# Substitutions in a nanobody designed against a Phycisphaerae lipoprotein

The target is a lipoprotein from Phycisphaerae, and the sequence used may represent just one domain of it.

Target sequence: MNRIALFVLLLFVAGCSTPQHSWPGNSRDTVWSAMVAAANTPDYDSNDPRKRWILVENVVDANATISQIIINRKLRRSLKLPLQNEQKDTRDWFFKIQLLPNNPPTATFDTVYKTLVPSRTIDEAERYFHLVDLLLEKPTN

The site spans two helical segments, their adjoining loops and a little β-strand. The binder is a 114-residue nanobody (VHH), numbered sequentially along its chain rather than by an antibody scheme, and the target is numbered the same way.

Starting nanobody: QVQLQESGGGLVQAGGSLRLSCAASGSIPSNLYMGWYRQAPGKQREFVAISAVYSTYYAGSVKGRFTISRDNAKNTVYLQMNSLEPEDTAVYYCNVTVGSRQYWGQGTQVTVSA

Predicted complex (target, then binder):
Amino acid sequence: MNRIALFVLLLFVAGCSTPQHSWPGNSRDTVWSAMVAAANTPDYDSNDPRKRWILVENVVDANATISQIIINRKLRRSLKLPLQNEQKDTRDWFFKIQLLPNNPPTATFDTVYKTLVPSRTIDEAERYFHLVDLLLEKPTN
Amino acid sequence: QVQLQESGGGLVQAGGSLRLSCAASGSIPSNLYMGWYRQAPGKQREFVAISAVYSTYYAGSVKGRFTISRDNAKNTVYLQMNSLEPEDTAVYYCNVTVGSRQYWGQGTQVTVSA
Repeated sequence: MNRIALFVLLLFVAGCSTPQHSWPGNSRDTVWSAMVAAANTPDYDSNDPRKRWILVENVVDANATISQIIINRKLRRSLKLPLQNEQKDTRDWFFKIQLLPNNPPTATFDTVYKTLVPSRTIDEAERYFHLVDLLLEKPTN
Repeated sequence: QVQLQESGGGLVQAGGSLRLSCAASGSIPSNLYMGWYRQAPGKQREFVAISAVYSTYYAGSVKGRFTISRDNAKNTVYLQMNSLEPEDTAVYYCNVTVGSRQYWGQGTQVTVSA
């Protein structure tokens, strides 16, 4: 169990694919428009100051010819926890979002410079794909 | 080519309300996203709210206080801003996204005094 469990855990981590998401029932053009809109809609506001970021820069290069979006995103925070000095933190993040030639429309989310740990890339992909879902969602009754 | 006209900005006391309008004209396709962004002095432009045909999304800092709505017949998006605070003071910009193209308005000033 212990060695098999460790081996399975390592295979799971090593076998993790680039985050991707599909939108059945939507046209490619509709998904692409929502993807560009979502790329321009970052929101890192939070009631928890540990999660609150100030957006310094968000540059979106959407290239419809190759169905690719590059996002250059700069974030800053100033965090003061109890019994600690103020911590200033700055992040430069580069995302590549590719709309694949698949049907249904399917996109991948990755980092350009591999400067993020895999869990952070997954978190950002979930934030982005969730927003695309919301922009595509029809009203419920 | 899409042209945007914003209106409704002004000076208001804290706790007050304002309603912004943004009318889109020109060659308007049916699948467009209309939104509001704001820029306070010395800060970068930040997201406020976005409207698709059937759905809306809000920045956490304005959720529950601001309401985005649209009139598809007029290609116009509105931002109803209630319970305004001095921190809401900014130039508010309308954005229209169509495919890879984005269009920005000239902005309308909102000033919230204490």

All structures and outcomes here are computed predictions about the interface, not measurements.

In the starting model, CDR1 and CDR3 lie against the target helix that carries W32, S33, V36 and A37. CDR2 covers target L131, L134 and L135 and reaches the loop beyond them, while the framework meets target N40, T41, D43, D45 and V56. Every substitution is in the nanobody. Each mutant is made from, and compared with, the baseline, meaning the best design up to that point.

## CDR2 and the neighboring loops

The first mutant combines A52G and Y54R in CDR2, where A52 rests on target L135 and Y54 lies against target K138 and P139. Predicted binding is essentially unchanged, and the starting design remains the baseline. G52 has no persistent contact, while R54 covers the same two residues as the tyrosine. This edge of the site may tolerate different side chains, although the two substitutions could also offset each other.

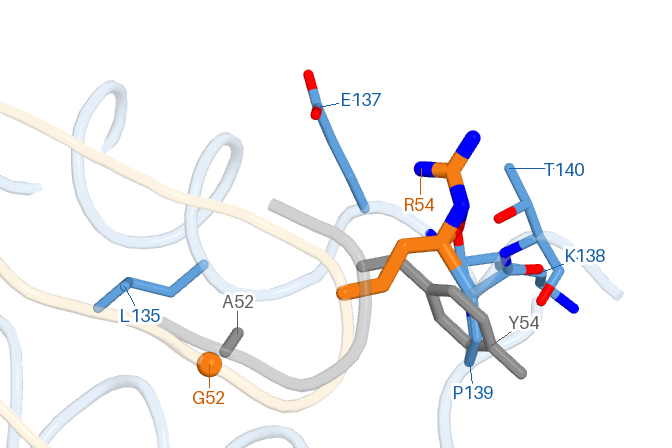
A52G and Y54R near target L135, K138 and P139, with old side chains in gray, new ones in orange and target residues in blue. In every panel, a dashed line is a polar contact in that particular model; the description keeps to bonds found in a majority of the models.

The next mutant carries N31R, Y54R, S55N and T97I. In CDR1, N31 only grazes target D29, T30 and S33. Y54 contacts target K138 and P139, S55 hydrogen-bonds to the backbone of target L134 and L135, and T97 of CDR3 sits on target V36 and A37. Predicted binding is weaker. The mutant cannot be placed reliably on the target, so its contacts are unknown. Since Y54R was tolerated alongside A52G, suspicion falls more on the other three substitutions.

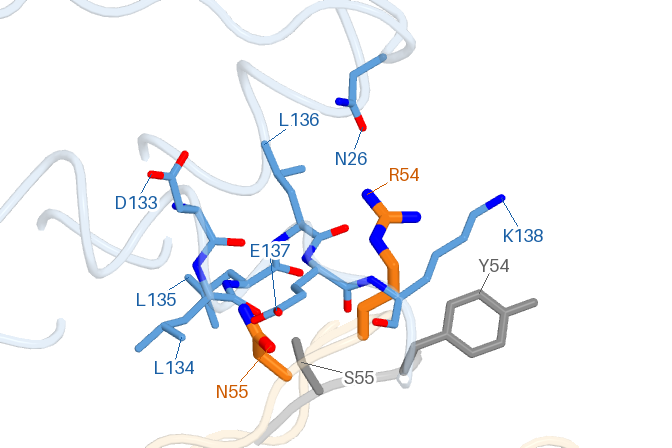
Y54R and S55N, overlaid on the baseline pose, near target L134, L135, E137 and K138.

T97L and S100F put larger nonpolar side chains into CDR3, where T97 touches target V36 and A37 and S100 hydrogen-bonds to target W32. The pair weakens predicted binding and leaves the docking uncertain. Phenylalanine lacks the serine hydroxyl, and either new side chain might crowd the helix, but their effects cannot be separated.

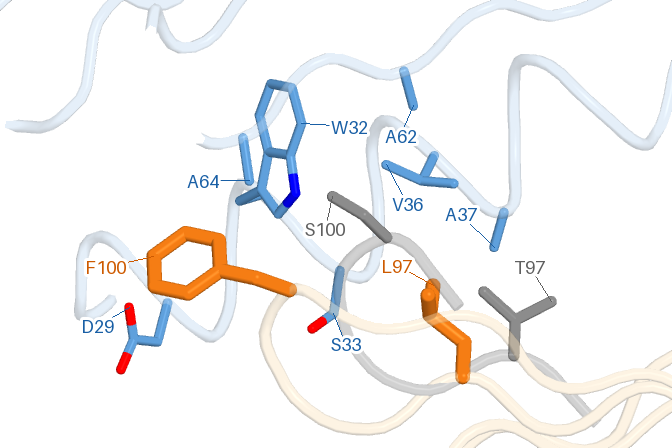
T97L and S100F beside target W32, S33, V36 and A37.

Y54N and Y57F replace two CDR2 tyrosines, the first lying on target K138 and P139 and the second on target L131 and L134. Here predicted binding is weaker than the baseline's. No dependable model of the complex emerges, and it is unclear whether one substitution or the combination is responsible.

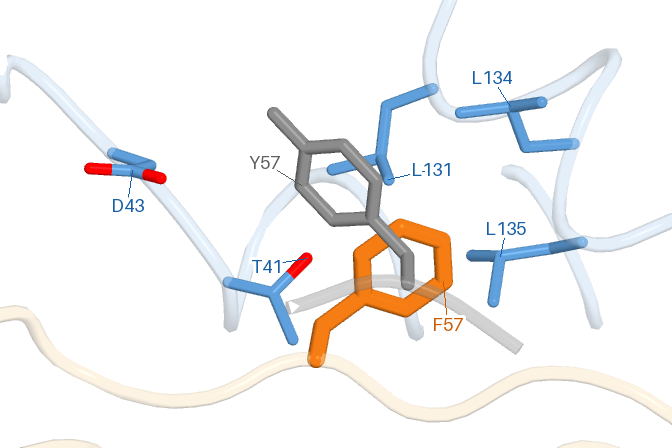
Y57F among target T41, D43, L131, L134 and L135.

S55R alone changes the serine that hydrogen-bonds to the backbone of target L134 and L135. The result is weaker predicted binding, with no well-defined binding geometry. A short hydroxyl side chain is suited to reaching exposed backbone at the end of a helix, and the long, charged arginine probably cannot take its place at such close range.

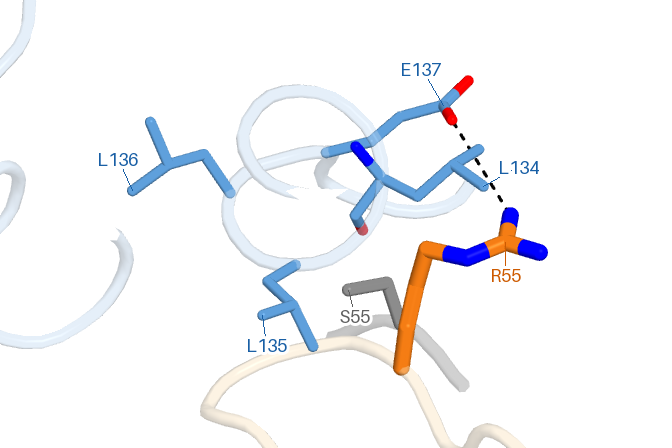
S55R next to target L134, L135, L136 and E137.

## CDR1 and CDR3 on the W32–A37 helix

Y33F removes the hydroxyl from a CDR1 ring that packs against target S33, A34, A37 and L135. Predicted binding is stronger, and this mutant becomes the baseline. F33 keeps all four neighbors. Elsewhere, nanobody Y57 gains contact with target T41 and a hydrogen bond to target D43, while nanobody Q44 and S61 lose their hydrogen bonds to target V56 and D45. The ring occupies a largely nonpolar patch between the two helices, where an unpaired hydroxyl is likely costly to bury, though the shifts elsewhere may also contribute.

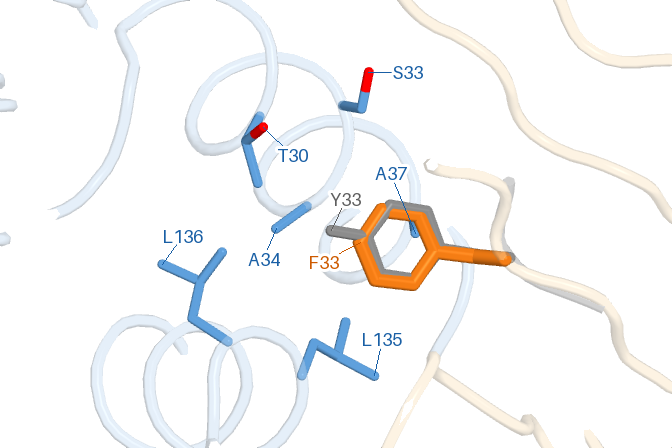
Y33F against target S33, A34, A37 and L135.

F33L exchanges that ring, with its four target neighbors, for an aliphatic side chain. It comes with G99V, at a CDR3 glycine whose backbone hydrogen-bonds to target S33. This mutant is predicted to bind much more weakly, and its position on the target is unresolved. Leucine may fill the patch less well, and a β-branched valine may distort the loop, but neither is tested alone.

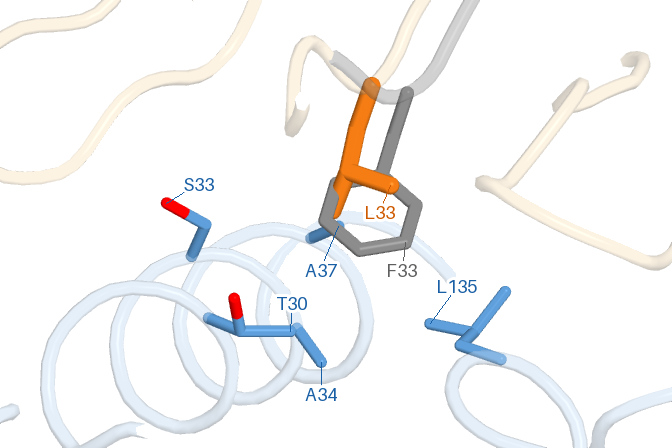
F33L near target S33, A34, A37 and L135.

G99R changes only the glycine whose backbone bonds to target S33. Predicted binding weakens. R99 nevertheless forms a salt bridge with target D29 and backbone hydrogen bonds with target W32 and S33, so the contacts do not explain the loss. One possibility is that the loop needs the conformational freedom of glycine, and that an exposed salt bridge does not repay the strain.

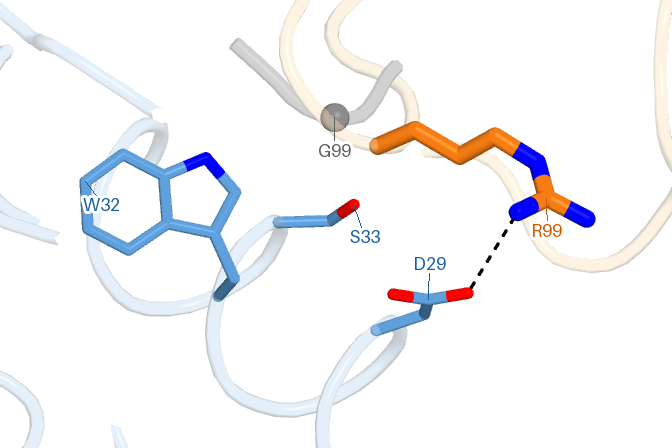
G99R with target D29, W32 and S33.

With T97Y, an aromatic ring replaces the threonine resting on target V36 and A37. Binding is predicted to be weaker. Y97 touches the same two residues, but nanobody Y57 loses its contacts with target T41 and D43, and nanobody Q102 no longer packs against target V36. The larger side chain seems to shift the interface without finding new partners of its own.

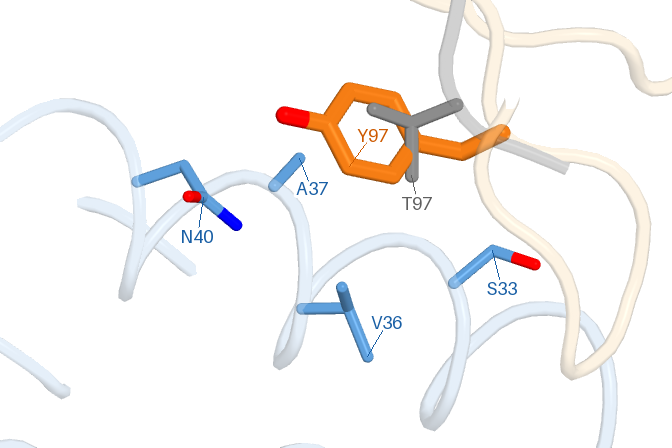
T97Y over target S33, V36, A37 and N40.

## The margins of CDR2 and CDR3

V53L alters a CDR2 residue with no sustained target contact, and the accompanying Q102I alters a CDR3 residue that touches target V36 and hydrogen-bonds to target N40. Together they give stronger predicted binding, and both are carried forward. L53 still has no lasting contact, while I102 gives up the hydrogen bond and packs against target V36 and N40. Nonpolar packing on the valine is a plausible source of the gain, but an indirect effect of L53 cannot be excluded.

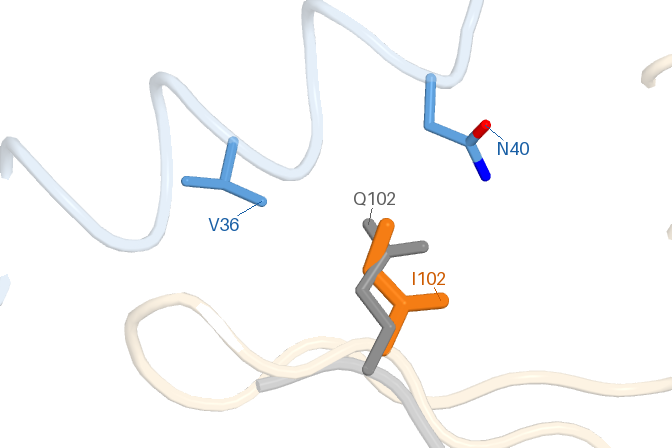
Q102I beside target V36 and N40.

R101N replaces a CDR3 arginine that makes no regular contact with the target. Predicted binding strengthens, making this mutant the new baseline. N101 does not engage the target either, but nanobody N95 now hydrogen-bonds to target N40, and nanobody I102 reaches target V60. The effect is therefore probably indirect, through the shape or charge of the loop.

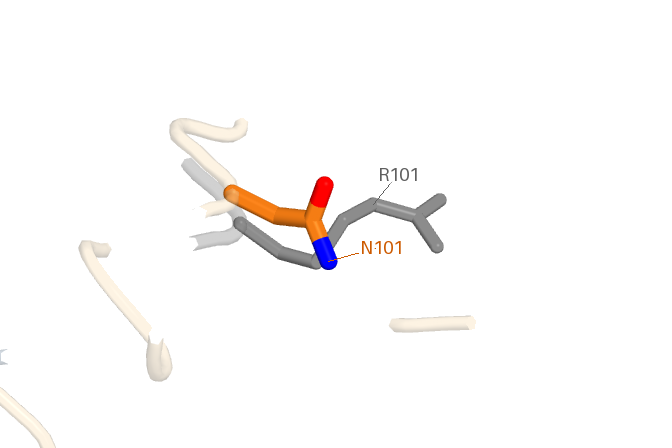
R101N, with no target residue near enough to be drawn.

## The loops across both helices

Another mutant joins Y54F, S55L and T56R in CDR2 with S100N in CDR3. In the baseline, Y54 lies on target K138 and P139, S55 packs against target L134 and hydrogen-bonds to its backbone, T56 brushes that same leucine, and S100 bonds to target W32. Predicted binding is far weaker, and no credible pose is found. Replacing both hydrogen-bonding serines is a likely cause, consistent with S55R, but the individual contributions are unknown.

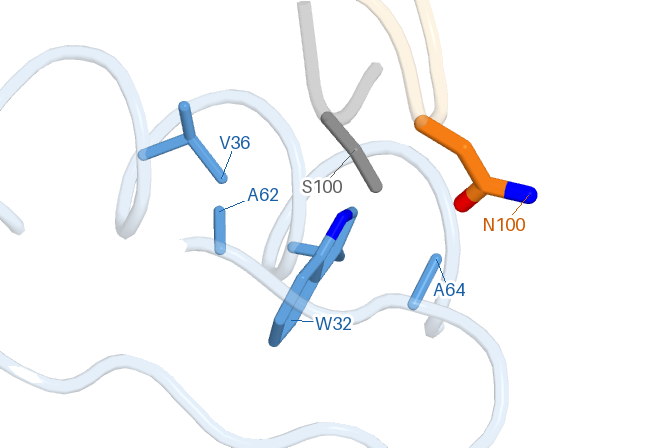
S100N near target W32, V36, A62 and A64.

F33G, G99I, S100P and I102H all alter residues facing the W32–A37 helix. F33 covers target S33, A34, A37 and L135, G99 and S100 hydrogen-bond to target S33 and W32, respectively, and I102 contacts target V36, N40 and V60. The combination makes predicted binding much weaker, with no trustworthy placement of the nanobody. Glycine presumably leaves the patch under the ring empty, while isoleucine and proline restrict the CDR3 backbone, so several defects may add together.

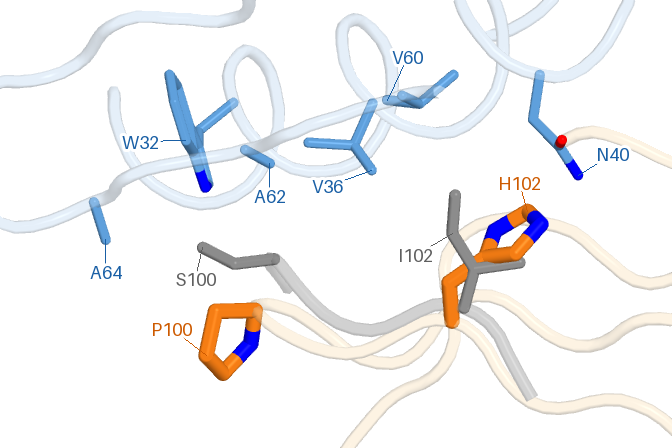
S100P and I102H, overlaid on the baseline pose, near target W32, V36, N40 and V60.

A52G, Y54A, Y57K and Y58E all fall in CDR2. A52 touches target L135, and Y54 touches target K138 and P139. Y57 packs against target D43, L131 and L134 and hydrogen-bonds to the aspartate, which Y58 only skims. Predicted binding is stronger, and all four substitutions enter the baseline.

G52 now makes only marginal contact with target L135, as does E58 with target D43, and K57 retains just target L134. A54 still meets target K138 and P139 and adds a backbone-to-backbone hydrogen bond with target E137. Nanobody L53 forms another with target L135 and packs against target L136, and the backbone of nanobody G60 bonds to target D43. The N95 bond to target N40 and the I102 contact with target V60 are lost. Smaller residues at 52 and 54 may let the two backbones approach and pair, although no single substitution can be credited, and A52G brought no gain when paired with Y54R.

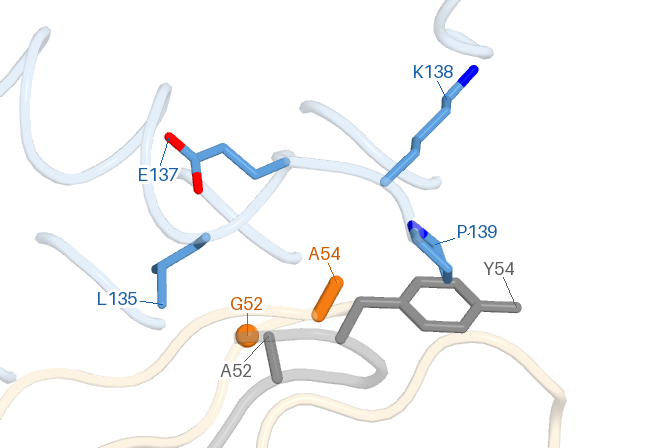
A52G and Y54A along target L135, E137, K138 and P139.

I50Y, G52V, S55Y and T56E enlarge four CDR2 residues. I50 packs against target T41 and L135, while G52 and T56 lightly touch target L135 and L134, respectively. S55 contacts target L134 and E137 and hydrogen-bonds to the L134 backbone. Much weaker predicted binding follows, and the complex cannot be modelled with confidence. The added bulk probably obstructs the close approach of CDR2, and the serine hydroxyl is again removed.

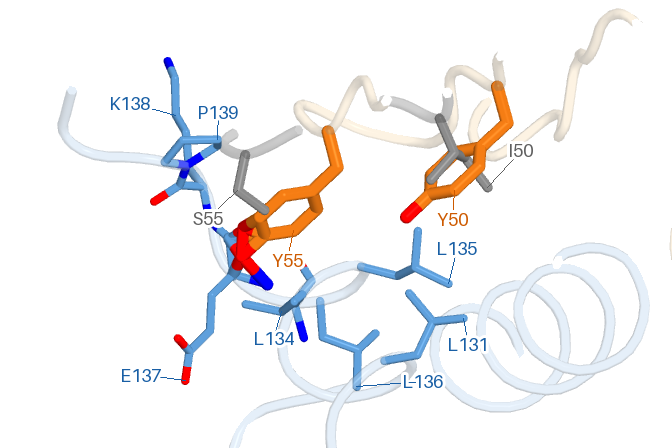
I50Y and S55Y near target L131, L134, L135 and E137.

## The complete interface

The best design carries Y33F, A52G, V53L, Y54A, Y57K, Y58E, R101N and Q102I. Its predicted binding is much stronger than that of the starting nanobody, and its interface is modelled with confidence.

Final nanobody: QVQLQESGGGLVQAGGSLRLSCAASGSIPSNLFMGWYRQAPGKQREFVAISGLASTKEAGSVKGRFTISRDNAKNTVYLQMNSLEPEDTAVYYCNVTVGSNIYWGQGTQVTVSA

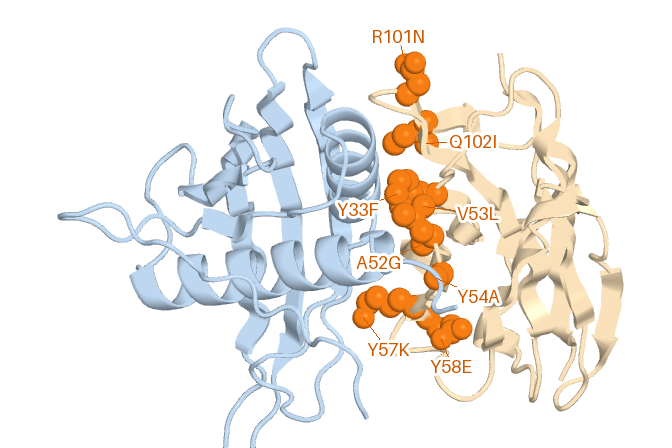
The final complex, with the target in pale blue, the nanobody in pale orange and the side chains that differ from the start as orange spheres.

The predictions favor nonpolar cover for the target's helices. At nanobody position 33, phenylalanine is preferred to tyrosine over target A34, A37 and L135. I50 also packs on target L135, and isoleucine at 102 appears to suit target V36. In the framework, Y37, F47 and G60 engage the target's N40–D43 stretch, and Q44 meets target V56, though none of these was varied.

Where the loops come close to the target, the predictions favor small residues. Nanobody S55 bonds to the target L134 backbone, and G52 and A54 accompany backbone pairing with target L135 and E137. In CDR3, T97 rests on target V36 and A37, while G99 and S100 bond to target S33 and W32. Nearby, asparagine is preferred to arginine at 101 despite making no direct contact.

The changes to avoid are added bulk at nanobody positions 55, 97 and 99, each of which weakens predicted binding on its own. Replacing S100 or shrinking F33 also looks unfavorable, though both were tried only in combinations. A new salt bridge, such as that to target D29, does not guarantee a predicted gain.